Target, the transcription antitermination protein NusB from Flexistipes: MKTKRLLSREYAVQMMYHVSVGDASSDEALHFFWFSHGEDEKFVKDFAEDLFHKAYRNMSYNDELVRKYLKKGWSYDRLGEVEKAVFRVALAELFEGDAPVYAILDDYVSIASSYMDEKSASLVNGILDKIKSEFDIDRDRVQRD

Starting design, a 71-residue minibinder: SIEEKIEKMLKNISNKVFEIDARPEEKVSKEEVEKLKKEIKELRKLLKENGKKYKILIKKLERLYEALERY

The predicted pose of the binder on its target:
């Protein structure tokens, strides 16, 4: 059984996928998603839409981060739209969300693993972890300031 | 109702396109893709028969069809 947060994160990834594939505004992608999937409880809907909006407004910046931190042998242009959608939502939550960092990484890697092959899911894990470390994103540690 | 049929078909199509597009290309069945393309064409026809209010949804279906073309 999926937790409500995992389900919300998965919905946000699917919303982002439809932005890419549908070449759609954020409002159009949301309308399409809920029309096709039906409504869910308030918490799940609110959290998914919050993540999606964060991902949408930061998409250009976060896409460039993925391009920068890709492992040798991977080309950004060869990433599938599902991989890009996972990165977009995951990075938006890492930078702007409130959840513990390890919960975020665990859930987005779980989402990747549920749809992708093991090599692609491992790439998602590696890139998210590298960006987390490079930007010192760790809400679970004692702050120095 | 016709709206329920549209919603069910769309959910099935949307989920399957997402799942196919997440797989390694060599694991995607051509039979599966062709069946899904046919389902998209059927839903597009149904939407056109049921009024102009589905114009945006028809556009989305065409994009999903295009996502399948590389397979």
């Amino acid at each position: 059984m999926k937790t409500k947060r995992l389900l919300s994160r998965e919905y946000a990834v699917q919303m982002m996928y439809h932005v890419s594939v549908g070449d759609a505004s954020s409002d159009e992608a949301l309308h399409f998603f809920w029309f096709s999937h039906g409504e869910d409880e308030k918490f799940v809907k609110d959290f998914a839409e919050d993540l999606f909006h964060k991902a949408y407004r930061n998409m250009s910046y976060n896409d460039e981060l993925v391009r920068k931190y890709l492992k040798k042998g991977w080309s950004y242009d060869r990433l599938g739209e599902v991989e890009k959608a996972v990165f977009r939502v995951a990075l938006a939550e890492l930078f702007e969300g409130d959840a513990p960092v390890y919960a975020i990484l665990d859930d987005y890697v779980s989402i990747a693993s549920s749809y992708m092959d093991e090599k692609s899911a491992s790439l998602v894990n590696g890139i998210l972890d590298k960006i987390k470390s490079e930007f010192d994103i760790d809400r679970d540690r004692v702050q120095r300031d | 109702s016709i709206e329920e049929k549209i919603e069910k078909m769309l959910k099935n199509i949307s989920n399957k396109v997402f799942e196919i597009d997440a797989r390694p290309e060599e694991k995607v069945s051509k039979e599966e893709v062709e069946k899904l393309k046919k389902e998209i064409k059927e839903l597009r026809k149904l939407l056109k028969e049921n009024g102009k209010k589905y114009k945006i949804l028809i556009k989305k279906l065409e994009r999903l069809y295009e996502a399948l073309e590389r397979y």

The site on NusB is mostly helical and rich in aromatic side chains. Binder helix 1 runs from the target's Phe32, Phe35 and Ser36, past His18, to a patch formed by Tyr17, Val82 and Tyr115. Helix 3 lies alongside, reaching from the same target phenylalanines to Val21, Gly22 and Asp23. All structures and effects on binding described here are computed estimates, plausible but not measured. Each variant is made from the best design so far, the working design, and compared with it.

## Variant 1: K52I

Binder Lys52 sits in a loop and has no lasting contact with the target. When it becomes isoleucine, the predicted outcome is a decline in binding, and the mutation is dropped. The variant cannot be placed reliably on NusB, and the contacts do not explain why.

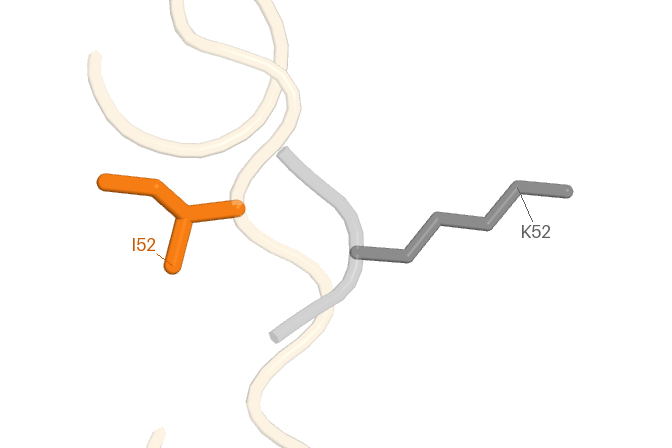
K52I, with no target residue near enough to draw; close-ups show the old side chain in gray, the new in orange and target residues in blue. Dashes in these pictures mark polar contacts in a single prediction; the text counts only contacts that most of the models share.

## Variant 2: D21M, K60F, A67Y

Binder Asp21 hydrogen-bonds to target Tyr17, Lys60 rests on target Phe32, and Ala67 grazes target Tyr17 and Val21. Under these mutations, modelled binding is far worse, and the starting design stands. No dependable complex emerges. Losing the aspartate's hydrogen bond may be responsible, but the three effects cannot be separated.

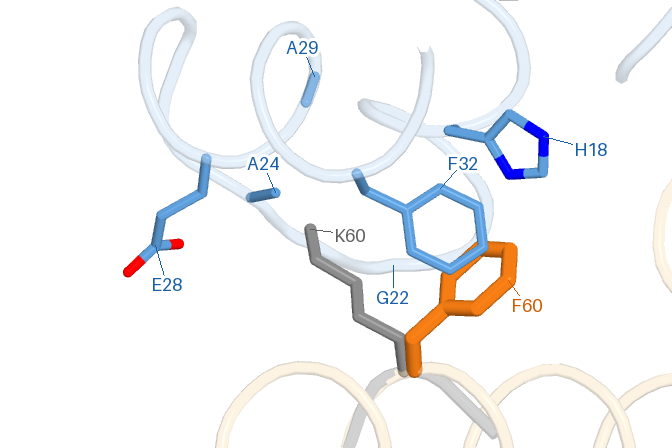
K60F laid onto the earlier pose, among target His18, Gly22, Ala24, Glu28 and Phe32.

## Variant 3: R63N

Arg63, on binder helix 3, touches the target's Val21 and Gly22 and forms a salt bridge with its Asp23. For R63N, we would expect binding on par with the working design, which is retained. Asparagine hydrogen-bonds to the backbone of target Gly22, perhaps offsetting the lost salt bridge.

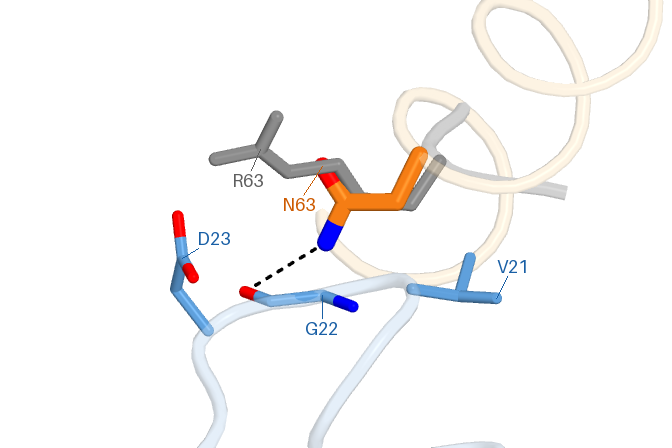
R63N beside target Val21, Gly22 and Asp23.

## Variant 4: L10Y

Leu10, on binder helix 1, nestles against target Phe32, Phe35 and Ser36. With tyrosine there, the computed result is a steep decline in binding, and leucine stays. The bound arrangement becomes uncertain, possibly because the larger, polar-tipped ring does not fit.

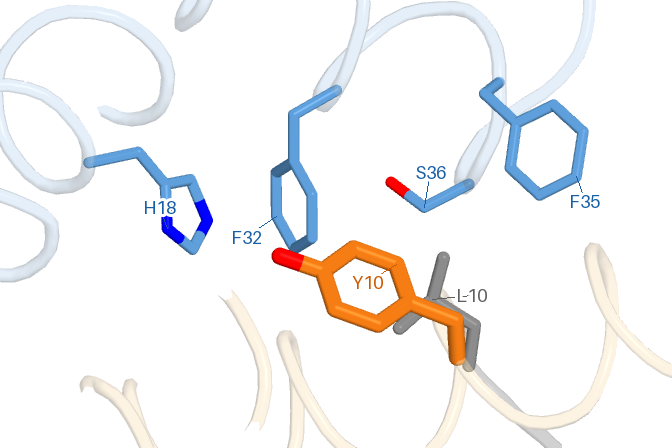
L10Y laid onto the earlier pose, with target His18, Phe32, Phe35 and Ser36.

## Variant 5: K11R, Y54F, K60F

Binder Lys11 touches target Ser36 and His37, Lys60 lies on target Phe32, and the binder's loop residue Tyr54 has no consistent partner. Under these mutations, predicted binding is far better, and the variant becomes the working design.

Arg11 hydrogen-bonds to the backbone of target Ser36, and Phe54 meets target Phe35. Phe60 spreads across target His18, Gly22, Ala24, Glu28 and Phe32. A flat ring plausibly covers this surface better than a flexible, charged lysine. The credit belongs to the set, however, since K60F also appears in the unsuccessful variant 2.

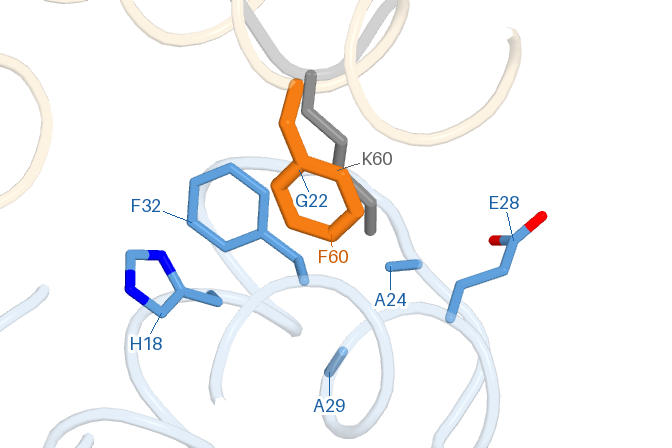
K60F among target His18, Gly22, Ala24, Glu28 and Phe32.

## Variant 6: V17Q

Val17, on binder helix 1, only brushes target Tyr17. For V17Q, we would expect stronger binding than the working design's, and the mutation is kept. The new hydrogen bond to target Tyr17 comes from the backbone of Gln17, suggesting a small shift of the helix. Consistent with that, binder Phe18 gains contact with target Val13, while binder Ser14 loses its hydrogen bond to target His18.

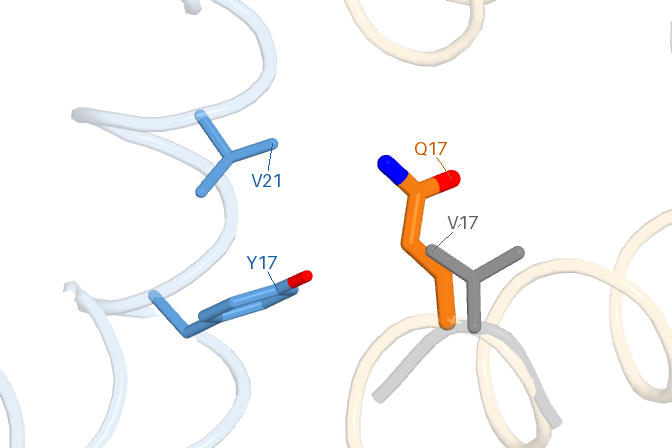
V17Q near target Tyr17 and Val21.

## Variant 7: E7K, F60L

Binder Glu7, on helix 1, leans on target Phe35, and Phe60 covers target His18, Gly22, Ala24 and Phe32. Changing both brings a predicted decline in binding, so neither mutation is kept. Lys7 still reaches Phe35, but Leu60 loses His18. The smaller side chain probably fills this space less well, though the charge reversal at position 7 may contribute.

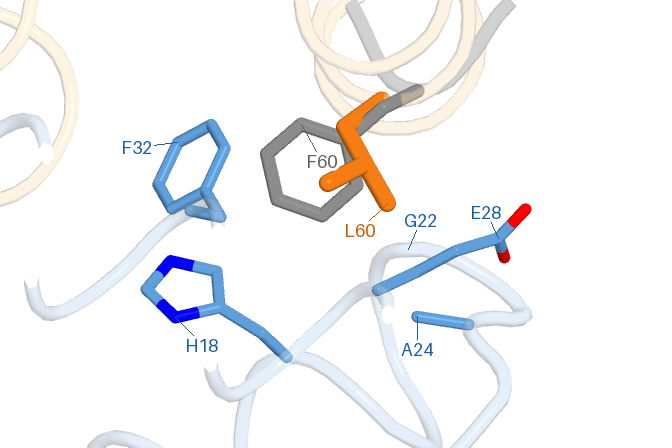
F60L with target His18, Gly22, Ala24, Glu28 and Phe32.

## Variant 8: E7R, A67Y

Binder Glu7 contacts target Phe35, while Ala67, on helix 3, scarcely reaches target Val21. Under this pair, modelled binding is better, and both mutations join the working design.

Arg7 lies along target Phe35 and Ser36 and hydrogen-bonds to the Phe35 backbone, a natural role for a long hydrogen-bond donor. Tyr67 extends to target Val21 and Glu81. Either may help by enlarging the interface at its edge.

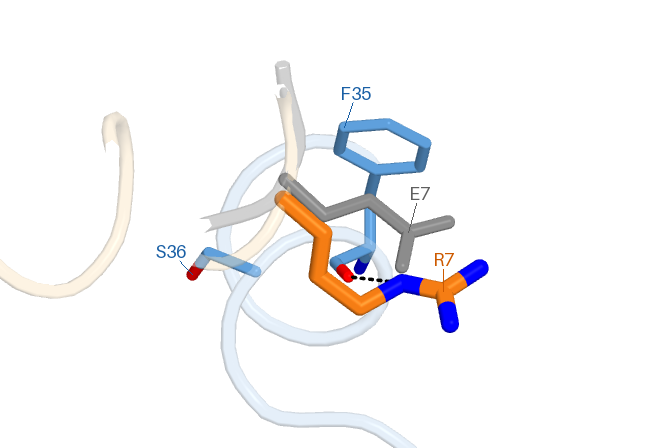
E7R beside target Phe35 and Ser36.

## Variant 9: R11Q, D21E, A22G

On binder helix 1, Arg11 hydrogen-bonds to the target backbone at Ser36 and His37, Asp21 bonds to target Tyr17, and Ala22 fits against target Val82 and Tyr115. For this variant, we would expect much weaker binding, and it is discarded. No trustworthy placement is found. Glycine may loosen the helix, and the other replacements may misplace hydrogen bonds.

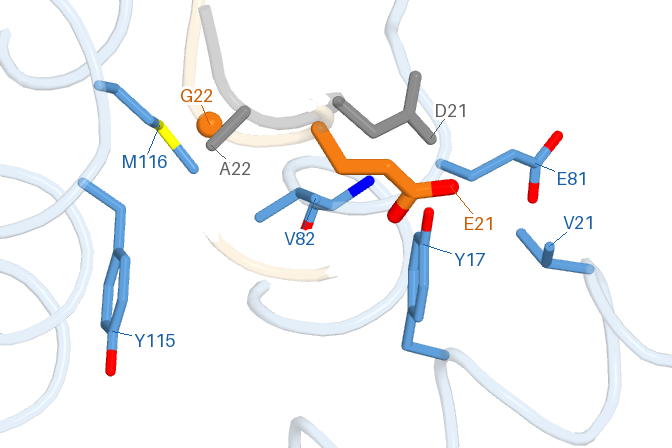
D21E and A22G laid onto the earlier pose, near target Tyr17, Val82 and Tyr115.

## Variant 10: A22L, F60Y, Y67L

Binder Ala22 adjoins target Val82 and Tyr115, Phe60 covers the surface around target His18 and Phe32, and Tyr67 meets target Val21 and Glu81. Replacing all three gives a large predicted decline in binding, and the working design stands. The complex is too uncertain to assign contacts, though crowding by Leu22 or the hydroxyl of Tyr60 is plausible.

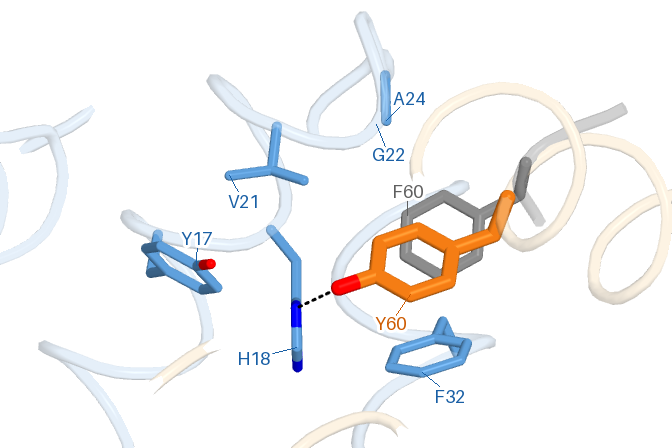
F60Y among target Tyr17, His18, Val21, Gly22, Ala24 and Phe32.

## Variant 11: L10A, D21S, Y67L

Binder Leu10 touches target Phe35 and Ser36, Asp21 bonds to target Tyr17, and Tyr67 spans target Val21 and Glu81. Under these mutations, computed binding is far worse, and none is kept. Ala10 and Ser21 retain their partners, including the hydrogen bond, while Leu67 loses Glu81. Smaller side chains probably bury less surface even where their partners are unchanged.

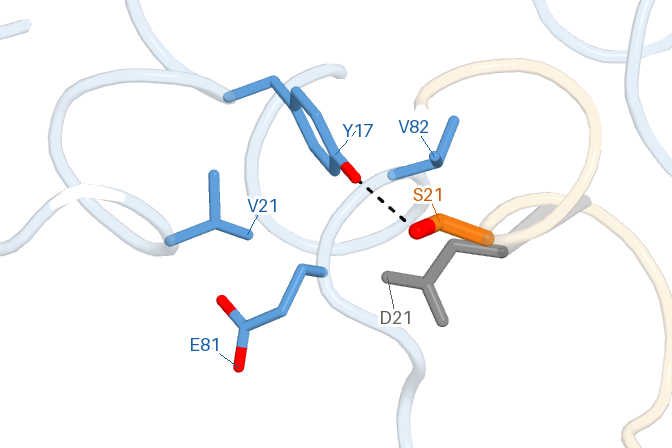
D21S with target Tyr17, Val21, Glu81 and Val82.

## Variant 12: R7Y, R63F

Binder Arg7 bonds to the backbone of target Phe35, and Arg63 pairs with target Asp23. With aromatic rings at both positions, we would expect far weaker binding, so the arginines stay. The variant has no convincing bound arrangement. Lost polar contacts or awkward bulk could be the cause, although variant 3 suggests that the salt bridge itself is replaceable.

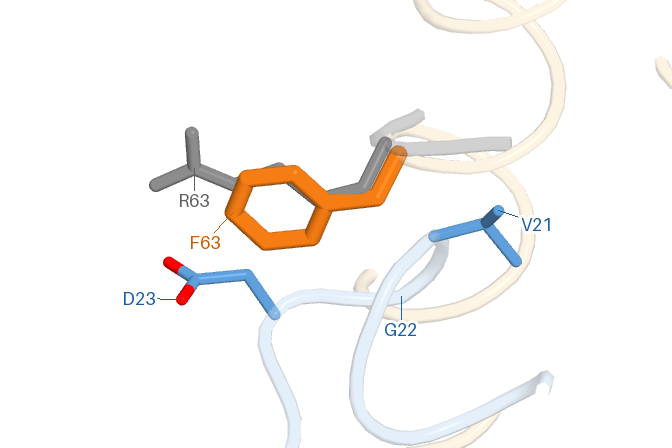
R63F beside target Val21, Gly22 and Asp23.

## Variant 13: Q17M, L57M, Y67A

Binder Gln17 now only skims target Tyr17 and Val21. On helix 3, Leu57 touches target Phe32, and Tyr67 touches target Val21 and Glu81. The predicted outcome of changing them is a sharp decline in binding, and the variant is set aside. Met57 adds target His31 and Phe35, but Met17 and Ala67 make little contact. Removal of the tyrosine ring is a likely contributor.

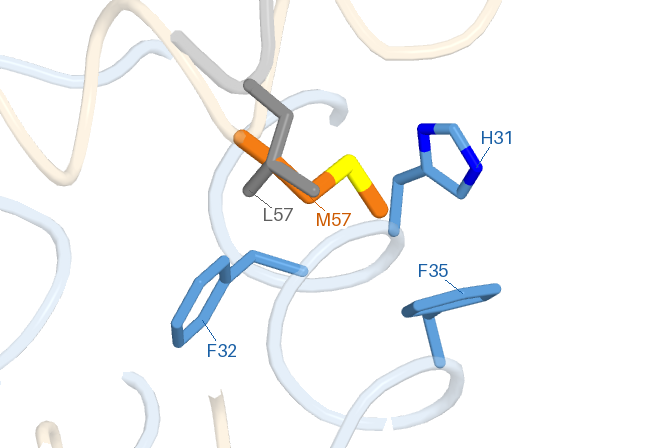
L57M against target His31, Phe32 and Phe35.

## Variant 14: I56N, L64S, Y67N

Along binder helix 3, Ile56 meets target Glu28 and Phe32, Leu64 meets target Val21, and Tyr67 meets target Val21 and Glu81. Under these polar replacements, modelled binding is much worse, and they are dropped. Asn56 and Ser64 hardly reach the target. Asn67 bonds to the Val21 backbone, which apparently cannot repay the lost nonpolar packing.

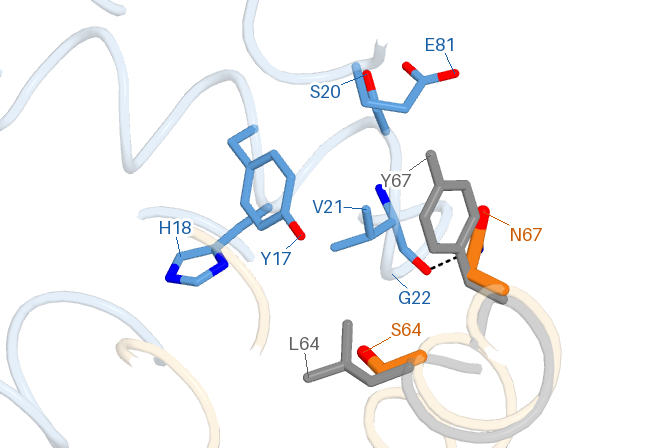
Y67N and L64S near target Tyr17, Val21, Gly22 and Glu81.

## Variant 15: L57Y, F60M

Binder Leu57 and Phe60 share target Phe32, and Phe60 also touches target His18, Gly22 and Ala24. For this variant, we would expect weaker binding, and the working design remains. Tyr57 adds target His31 and Phe35, while Met60 gives up His18 and Ala24. As in variant 7, the ring at position 60 seems hard to replace, though neither variant isolates it.

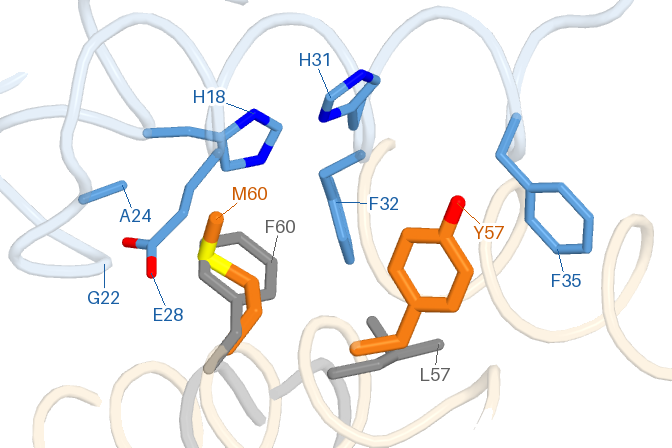
F60M and L57Y with target His18, Gly22, Ala24, His31, Phe32 and Phe35.

## Variant 16: F18W, L57V

Phe18, on binder helix 1, sits among target Val13, Gln14, Tyr17, Val82 and Tyr115, and Leu57 rests on target Phe32. Mutating both produces a large computed decline in binding, and neither change is kept. Trp18 has the same neighbours, but binder Ala22 loses target Val82, and Val57 moves to target Phe35. The larger ring may wedge helix 1 out of position.

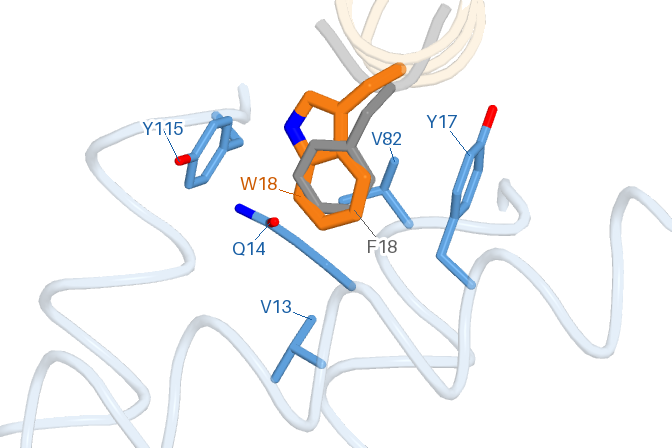
F18W among target Val13, Gln14, Tyr17, Val82 and Tyr115.

## Variant 17: D21Y, I56V

Binder Asp21 hydrogen-bonds to target Tyr17, and Ile56 lies against target Glu28 and Phe32. Under these mutations, predicted binding is far worse, and both are discarded. Tyr21 touches target Tyr17, Val21 and Glu81 and forms backbone hydrogen bonds with target Glu81 and Val82. Yet the bond to Tyr17 disappears and Val56 loses steady contact, losses that may outweigh the gains.

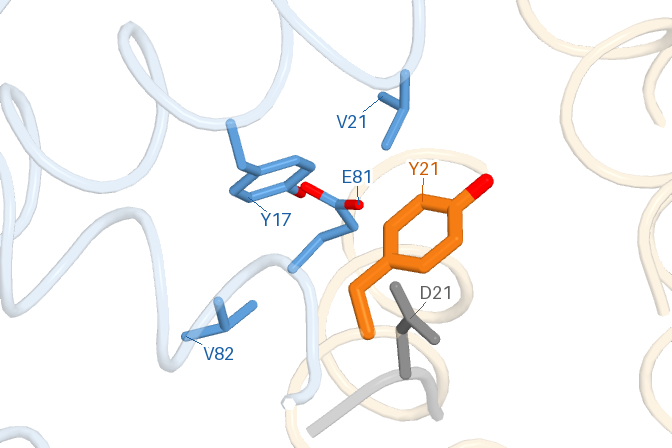
D21Y with target Tyr17, Val21, Glu81 and Val82.

## Variant 18: P24A, L64M

The binder's loop residue Pro24 touches target Asp117, and Leu64 touches target Val21. For this pair, we would expect much weaker binding, and the working design is unchanged. Ala24 nearly loses Asp117, and Met64 turns to target Phe32, while binder Ile56 loses target Glu28 and Phe32. A looser loop or a displaced helix 3 could account for the result.

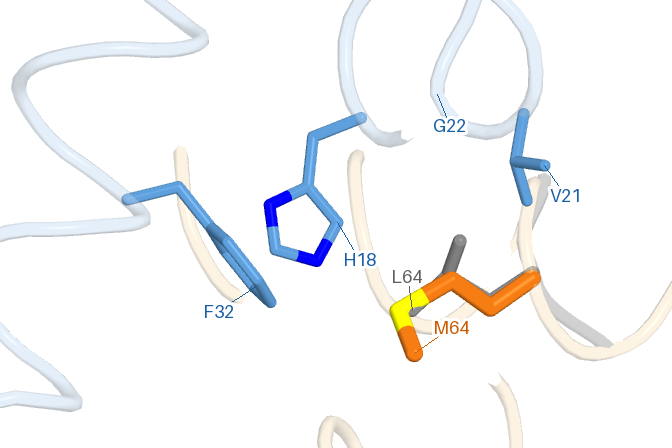
L64M near target His18, Val21, Gly22 and Phe32.

## What the predictions favor

The best design is variant 8, which carries E7R, K11R, V17Q, Y54F, K60F and A67Y. It is predicted to bind far better than the starting design, and its interface is modelled with confidence.

Final sequence: SIEEKIRKMLRNISNKQFEIDARPEEKVSKEEVEKLKKEIKELRKLLKENGKKFKILIKFLERLYEYLERY

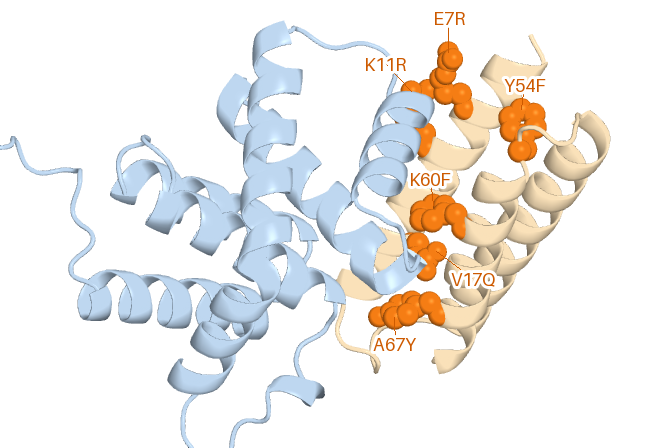
The final complex, with the target in pale blue, the binder in pale orange and side chains that differ from the start as orange spheres.

On binder helix 1, the predictions favor arginines at positions 7 and 11, bonding to the target backbone from Phe35 to His37, with leucine at 10 between them. Farther along, they favor glutamine at 17, phenylalanine at 18 and a small alanine at 22 around the target's Tyr17, Val82 and Tyr115 patch. Aspartate at 21 supplies a hydrogen bond to target Tyr17, and every variant replacing it fares far worse, although always alongside other mutations.

On helix 3, they favor phenylalanine at 60 between target His18 and Phe32, tyrosine at 67 over target Val21 and Glu81, and aliphatic support from binder Ile56, Leu57 and Leu64. Position 63, near target Gly22 and Asp23, accepts arginine or, in the starting design, asparagine.

The predictions disfavor tyrosine at binder position 10 and isoleucine at 52. Less certainly, because the mutations come in groups, they disfavor enlarging Phe18, resizing Ala22, and trading the packing residues of helix 3 for small or polar ones. An added hydrogen bond or contact is no guarantee of better predicted binding when it comes at the expense of this close fit.